# Changing a minibinder against YbgC

The target is the bacterial acyl-CoA thioester hydrolase YbgC.

Target sequence: MNARFRHHHRVTYADCTVGNHVYYARYLEWLEAARGAFFQHLGTSFAALEAEGFHFPVRRCLLEYRSEARYDEELAIEVWIARAERVKLTFGYRILHGERLVLEGETLHGCLDAAGRPARLPEVLAAAWESGS

Starting binder: MKKEKKTKTLTIELRAEGKGGKEFRAEVIIEFRKNGDEETMTTEVDPSGEVNPEAQRELFKKAFEVLDEFPDAFREDDDVDEVPDVEFEFKS

In silico complex, binder last:
Amino acid sequence: MNARFRHHHRVTYADCTVGNHVYYARYLEWLEAARGAFFQHLGTSFAALEAEGFHFPVRRCLLEYRSEARYDEELAIEVWIARAERVKLTFGYRILHGERLVLEGETLHGCLDAAGRPARLPEVLAAAWESGS
Amino acid sequence: MKKEKKTKTLTIELRAEGKGGKEFRAEVIIEFRKNGDEETMTTEVDPSGEVNPEAQRELFKKAFEVLDEFPDAFREDDDVDEVPDVEFEFKS
């Protein structure tokens, strides 16, 4: 089993409400940033795939909140390909502070061409799924 | 002491104007489950009309921002709840 890719984020005041609760929308932004960093780790990028005519809109998001993130905590955001299908891609996520599980979840993405039609996953993503499972 | 599961479902209809004035609609279904200290949130988006990856990203961001306006994800007395339609506009 290969170690999962990790992206890091330190919780700021901008992430938090007045009551020191992290806005739910911030978690989604952190996952998006982590996906971008993950693509670069795989030797590509979101921009490069878009230039090749691929788009990966989110179709479903499942998040399970296990504990709260708080101001000034250093979070490790793990990202992996949980499932690669012909025209769909599912990312898995975990957010940790030390050993404390903050969040886990997944996002399901369609893979589309420039005309918005289903397209077969790029080989870089399919290969990453096969090597990491 | 085992507590009963609690489930609350919110349905949010989002409407946005895409490029060229085309109306984009999506239904966002958010399900909150509480089982003891464990909470699970599921968001499903079913967009209609023109699909634009940037617009879809903003739709998900807006859905979670609306969720932040309803900070109590569980109400002890309600198993089902309805949320009024939320309307916002994408700028291309």

All structures and changes in binding here were predicted, not measured.

1. Leu10Val and Thr43Val in the binder strengthened predicted binding. The start had no reliable pose, but now Val43, on the binder's third strand, made a backbone hydrogen bond with target Leu63 and packed against target Tyr65. Val10 made no lasting contact, so Val43 was the likelier contributor, though neither was tested alone. This became the best design so far.

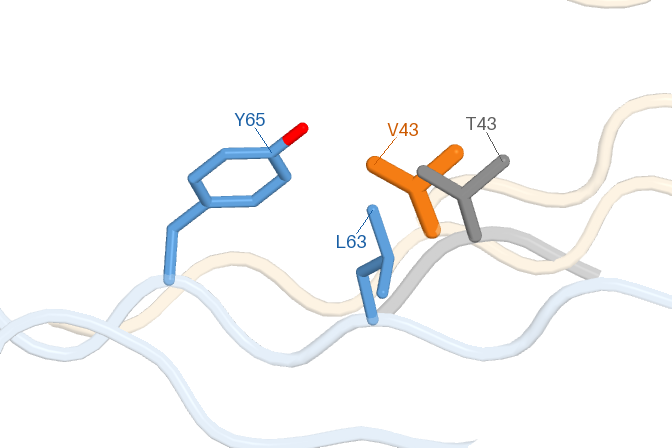
Thr43Val near target Leu63 and Tyr65, with the old side chain gray, the new one orange and target residues blue. These views use one predicted model apiece and draw its polar contacts as dashes; the description keeps to bonds found in a majority of the models.

2. The computed verdict on Glu44Asn with Asp68Gly was an impaired binder. Position 44 traded its salt bridge with target Arg60 for a hydrogen bond. On the binder's helix, Asp68 had hydrogen-bonded to the backbone of target Tyr24 and Ala25, which glycine has no side chain to do. The pose shifted, and both changes were dropped.

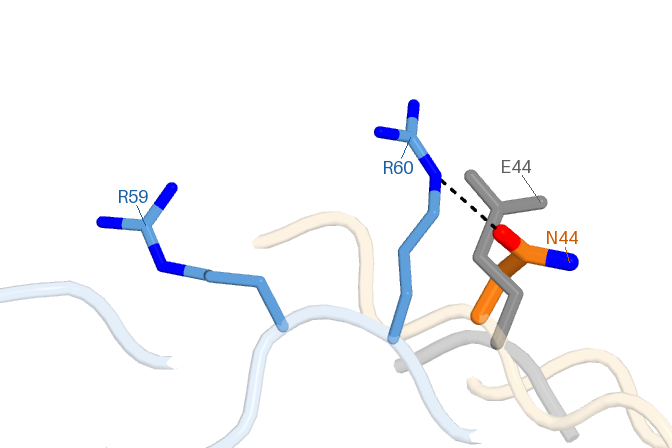
Glu44Asn near target Arg59 and Arg60.

3. Relative to the best design so far, Glu38Lys made a poorer predicted binder. Glu38 had no stable contact, while lysine formed a salt bridge with target Glu64 but sat near the like-charged target Arg66. The strand pairing slipped by two residues, moving binder Met41 from target Tyr65 to Leu63. The new salt bridge apparently could not offset this, and glutamate stayed.

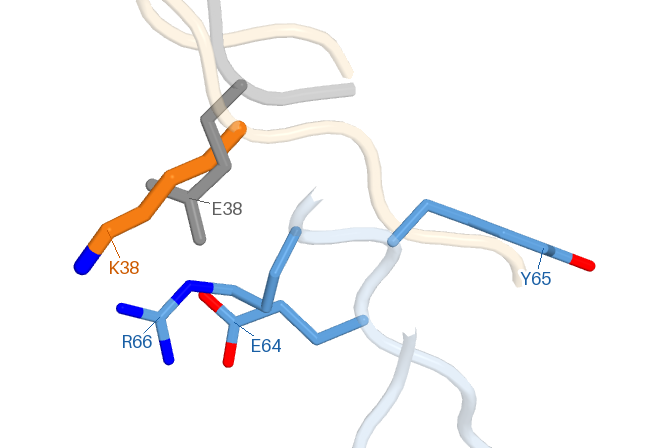
Glu38Lys near target Glu64, Tyr65 and Arg66.

4. Modelled binding after Thr42Gln and Phe64Met remained comparable. Position 42 only grazed the target with either residue. Binder Phe64 had nestled among target Tyr24, Ala25, Leu28, Cys61, Leu63 and Tyr65, whereas methionine kept only Leu28 in a shifted pose. The contacts do not explain why this cost so little. Neither change was kept.

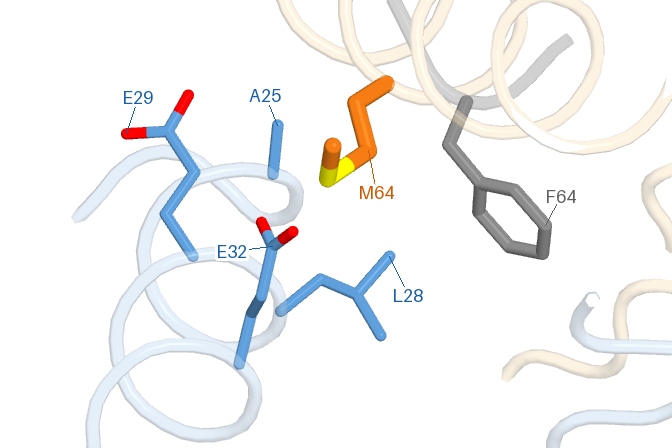
Phe64Met near target Ala25, Leu28, Glu29 and Glu32.

5. Phe64Tyr and Leu67Ile left predicted binding about as it was. Binder Tyr64 kept much of the phenylalanine's packing, though not with target Cys61 or Leu63, and Ile67 lay against target Tyr24 as leucine had. These similar side chains seemed tolerated but were not adopted.

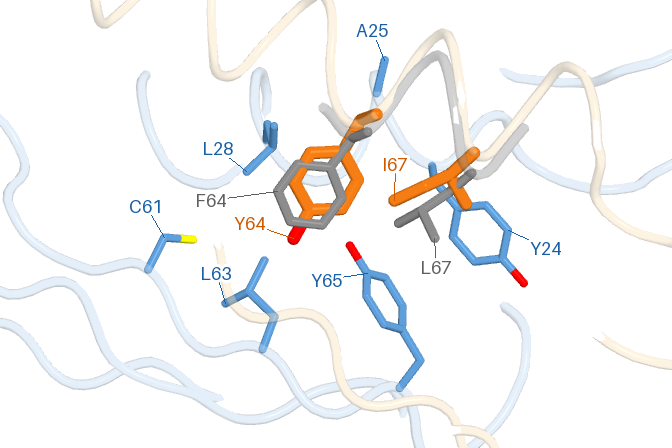
Phe64Tyr and Leu67Ile near target Tyr24, Ala25, Leu28 and Tyr65.

6. For Thr42Val, Leu67Tyr and Asp68Tyr, the prediction was a severely impaired binder. No dependable pose remained, and the mutant was discarded. Binder Leu67 and Asp68 had both rested on target Tyr24, so two bulky rings may have crowded that site while removing the aspartate's hydrogen bonds.

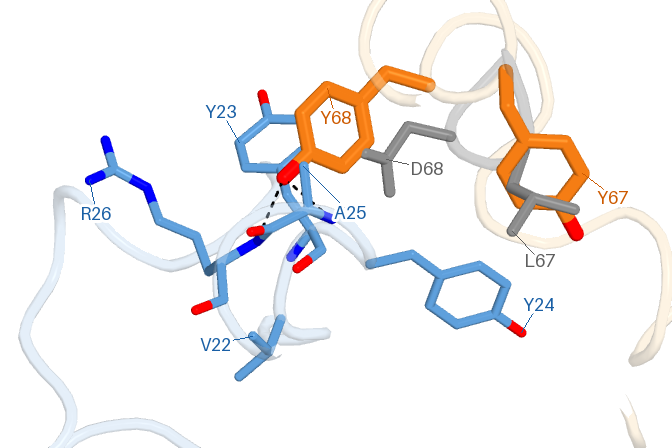
Asp68Tyr and Leu67Tyr near target Tyr23, Tyr24 and Ala25.

7. Glu38Gln with Asp68Glu made a poorer binder in the model. Gln38 merely brushed target Glu64 and Arg66. Binder Glu68 kept the aspartate's charge but lost its hydrogen bonds to the target backbone, and the pose shifted. Side-chain length may matter here as well as charge. Both changes were dropped.

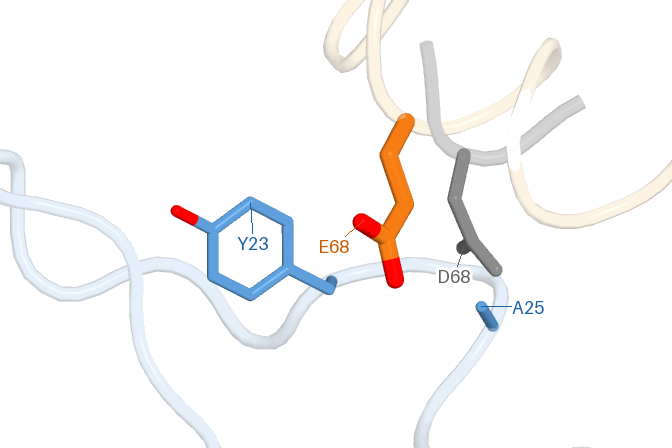
Asp68Glu near target Tyr23 and Ala25.

8. Predicted binding improved after Pro71Val. The proline, in the binder's helix, had made no lasting contact, whereas valine packed against target Tyr24. The gain plausibly came from covering that ring, from removing a residue that disrupts helical hydrogen bonding, or both. Val71 was carried forward.

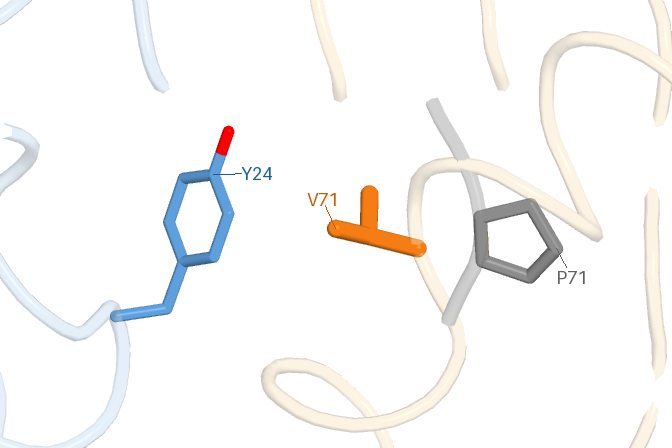
Pro71Val beside target Tyr24.

9. Val51Gly, Phe60Asn and Val71Glu left computed binding much the same. Gly51 lost the valine's contact with target Arg59, and Asn60 only skimmed the surface around target Val58 and Cys61 where phenylalanine had packed. Binder Glu71 still touched target Tyr24 and added a hydrogen bond to it, while binder Glu38 gained a salt bridge with target Arg66. Gains may have balanced losses, and nothing was kept.

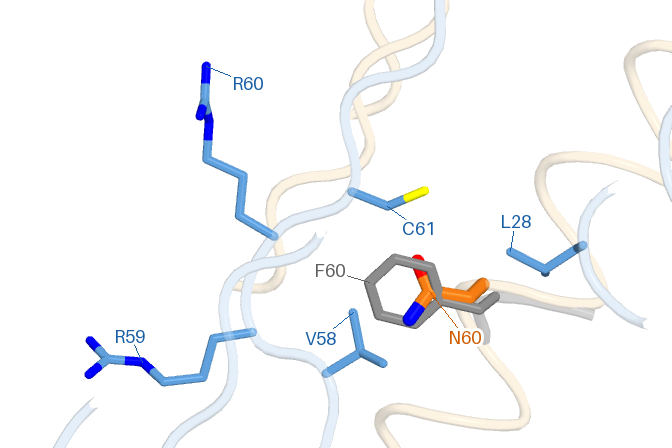
Phe60Asn near target Leu28, Val58 and Cys61.

10. The modelled verdict on Thr7Val with Phe60Leu was an improved binder. Position 7 had no stable target contact before or after. Binder Leu60 kept the packing on target Val58 and Cys61 but gave up that on Arg60. A smaller hydrophobic group may fit better, although valine could also have helped the binder's first strand. Both joined the best design so far.

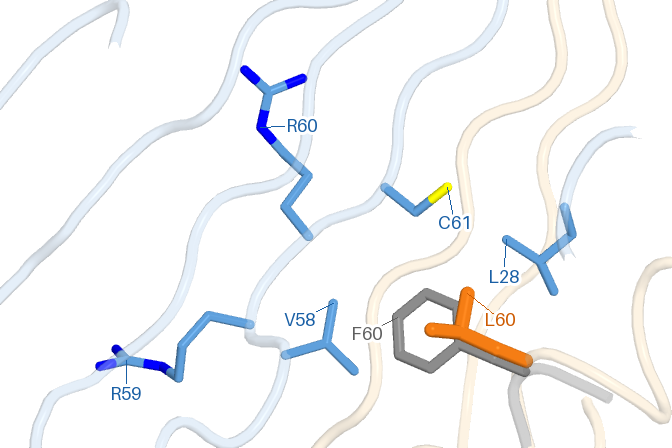
Phe60Leu near target Val58, Arg60 and Cys61.

11. Val43Thr and Asp68Glu made a far poorer predicted binder. Thr43 kept the valine's contacts but put a hydroxyl where a methyl had been. Binder Glu68 reached target His21 and still bonded to the backbone of target Tyr24, but no longer to Ala25. Binder Phe64 also lost touch with target Tyr65. These modest differences only partly explain the drop, and the mutant was set aside.

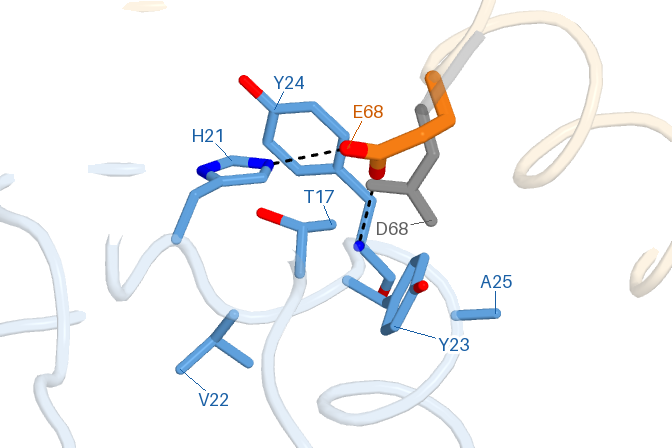
Asp68Glu near target His21, Tyr23, Tyr24 and Ala25.

12. Computed binding improved after Glu44Thr, Gln56Asn and Phe74Leu. Thr44 still packed on target Arg60 without the salt bridge, which was evidently dispensable here. Where Gln56 had leaned on target Val58, the shorter Asn56 hydrogen-bonded to its backbone and packed on target Pro57. Position 74 had no steady contact either way. Binder Pro53 also gained target Leu112. All three changes were kept, with the credit unresolved.

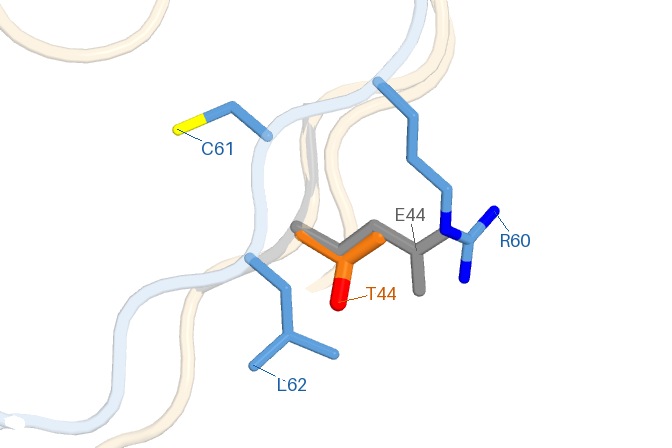
Glu44Thr near target Arg60, Cys61 and Leu62.

13. Thr9Lys and Arg75Glu weakened predicted binding. Position 9 made no lasting contact with either residue, but binder Arg75 had hydrogen-bonded to target Tyr24, and glutamate did not. That loss is a plausible cause, though Lys9 may have acted through the fold. Neither was retained.

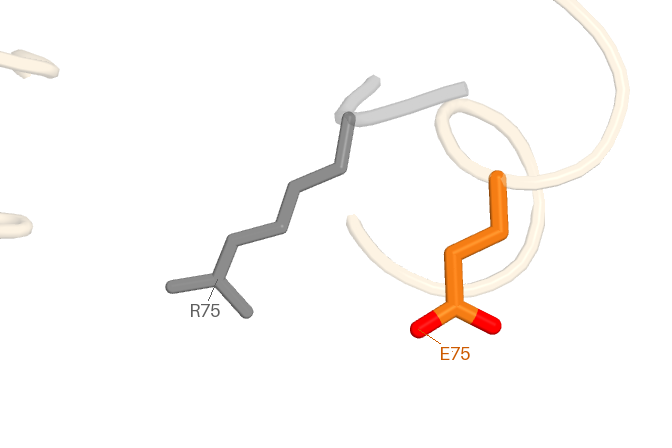
Arg75Glu, with no target residue close enough to draw.

14. Glu39Leu with Val43Thr was predicted to be a badly impaired binder and was discarded. Position 39 hardly touched the target in either form. Thr43 kept the backbone bond to target Leu63 but lost the packing on target Tyr65. As in mutant 11, threonine here accompanied a large drop, suggesting that the site prefers a fully nonpolar side chain.

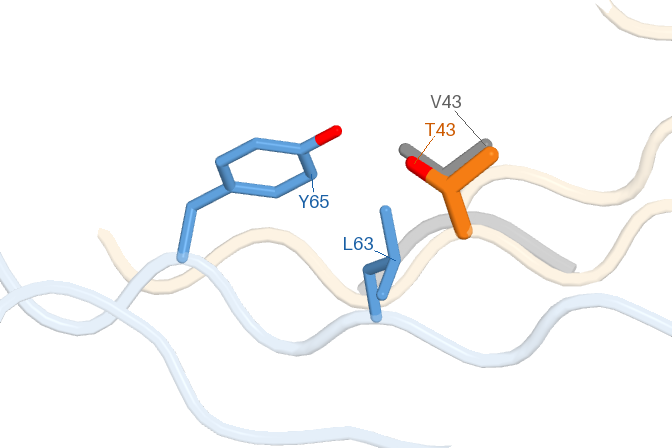
Val43Thr near target Leu63 and Tyr65.

15. Thr42Ile and Asn56Gln gave a poorer binder by prediction. Ile42 added packing on target Glu64 to the existing contact with Leu62. Gln56, however, lost the hydrogen bond to target Val58, and binder Pro53 left target Leu112. This partial reversal of mutant 12 suggests that asparagine has the more suitable reach. Both changes were dropped.

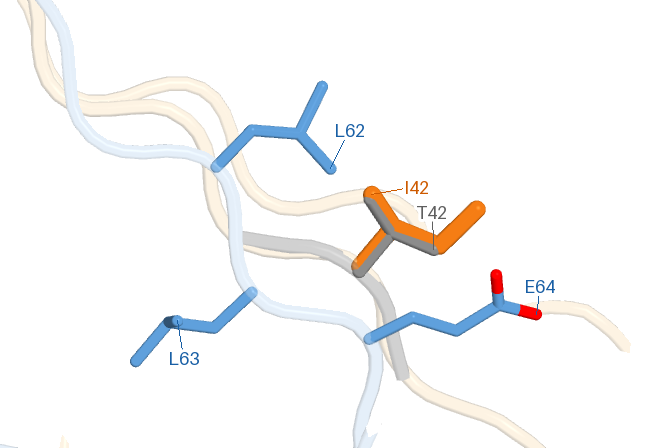
Thr42Ile near target Leu62, Leu63 and Glu64.

16. Modelled binding after Arg33Tyr and Thr42Asn stayed comparable. Tyr33 lost the arginine's salt bridge with target Glu64, and position 42 moved its packing from target Leu62 to Glu64. Binder Glu38 also lost its salt bridge with target Arg66, so these charge pairs seemed to contribute little. The best design so far stood.

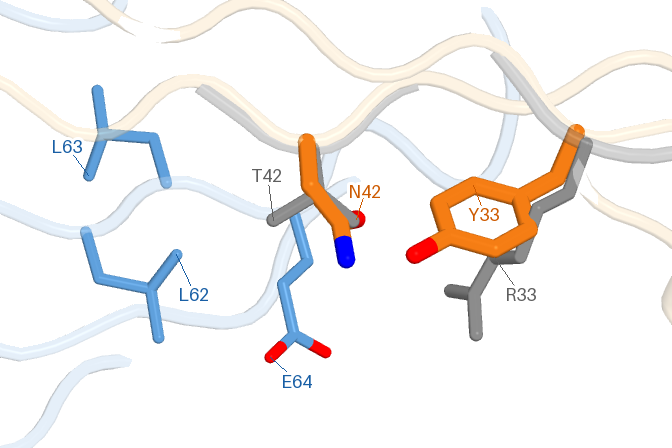
Thr42Asn and Arg33Tyr near target Leu62, Leu63 and Glu64.

17. Glu38Tyr, Val43Gly and Asn56Met greatly weakened predicted binding. No reliable pose was found, and none was kept. The changes removed the side chains that had paired with target Arg66, packed on Tyr65 and bonded to Val58. Flexible glycine may also have loosened the pairing strand, but the effects cannot be separated.

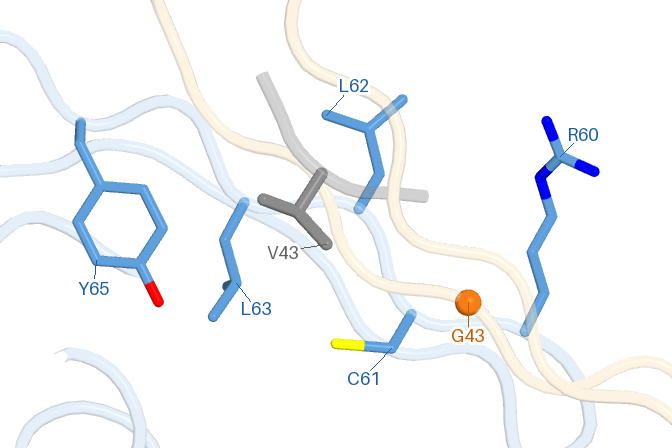
Val43Gly, laid onto the earlier pose, near target Cys61, Leu63 and Tyr65.

18. The computed verdict on Thr9Lys, Leu14Ile and Lys61Phe was an impaired binder. Positions 9 and 14 still had no steady contact. Unlike the lysine, binder Phe61 packed on target Leu28 and Glu29, while binder Pro53 lost target Leu112. The contacts give no clear explanation, though Lys9 also appeared in the weaker mutant 13. These changes were dropped.

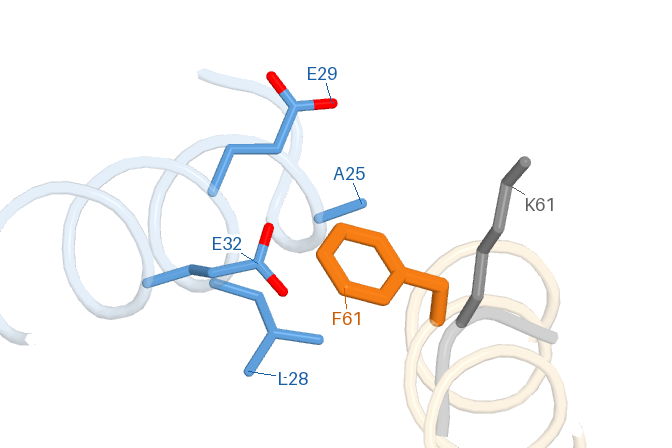
Lys61Phe near target Ala25, Leu28, Glu29 and Glu32.

19. Met41Glu and Pro47Gln made a far poorer predicted binder. Met41 had packed on target Tyr24 and Tyr65 and shared a backbone hydrogen bond with Tyr65, while Pro47 had only brushed target Val58 to Arg60. Neither replacement held a contact, and the pose was different. A charge probably suited that aromatic site poorly. Neither change was kept.

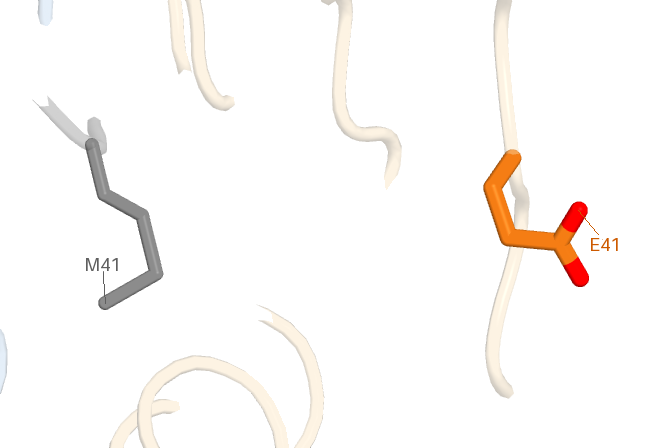
Met41Glu, with no target residue close enough to draw.

The best design overall was mutant 12, with a confidently modelled interface and far better predicted binding than the start. It carried Thr7Val, Leu10Val, Thr43Val, Glu44Thr, Gln56Asn, Phe60Leu, Pro71Val and Phe74Leu.

Final binder: MKKEKKVKTVTIELRAEGKGGKEFRAEVIIEFRKNGDEETMTVTVDPSGEVNPEANRELLKKAFEVLDEFVDALREDDDVDEVPDVEFEFKS

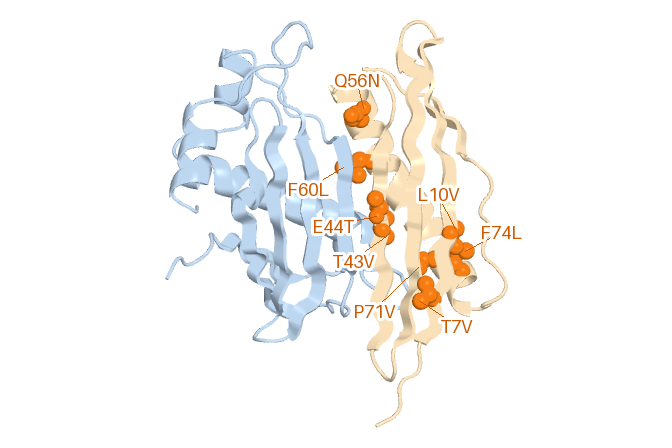
The final complex, with the target pale blue, the binder pale orange and side chains that differ from the start as orange spheres.

For this target, the predictions favor a strand and a helix working together. Binder Met41, Val43 and Val45 pair through their backbones with target Tyr65, Leu63 and Cys61, and nonpolar side chains are preferred at 41 and 43. On the helix, they favor hydrophobic residues at 60 and 64 against the patch around target Leu28 and Cys61, with Leu67, Val71 and Arg75 around target Tyr24. Short polar side chains, Asn56 and Asp68, suit the target's backbone at Val58 and at Tyr24 and Ala25. The salt bridges from binder positions 33 and 44 appeared expendable.

The predictions argue against lysine at binder position 38 and proline at 71, each compared in isolation. From combined changes, they also disfavor a charge at 41, threonine or glycine at 43, longer side chains at 56, glutamate at 75, and replacing Asp68 with glycine, glutamate or tyrosine.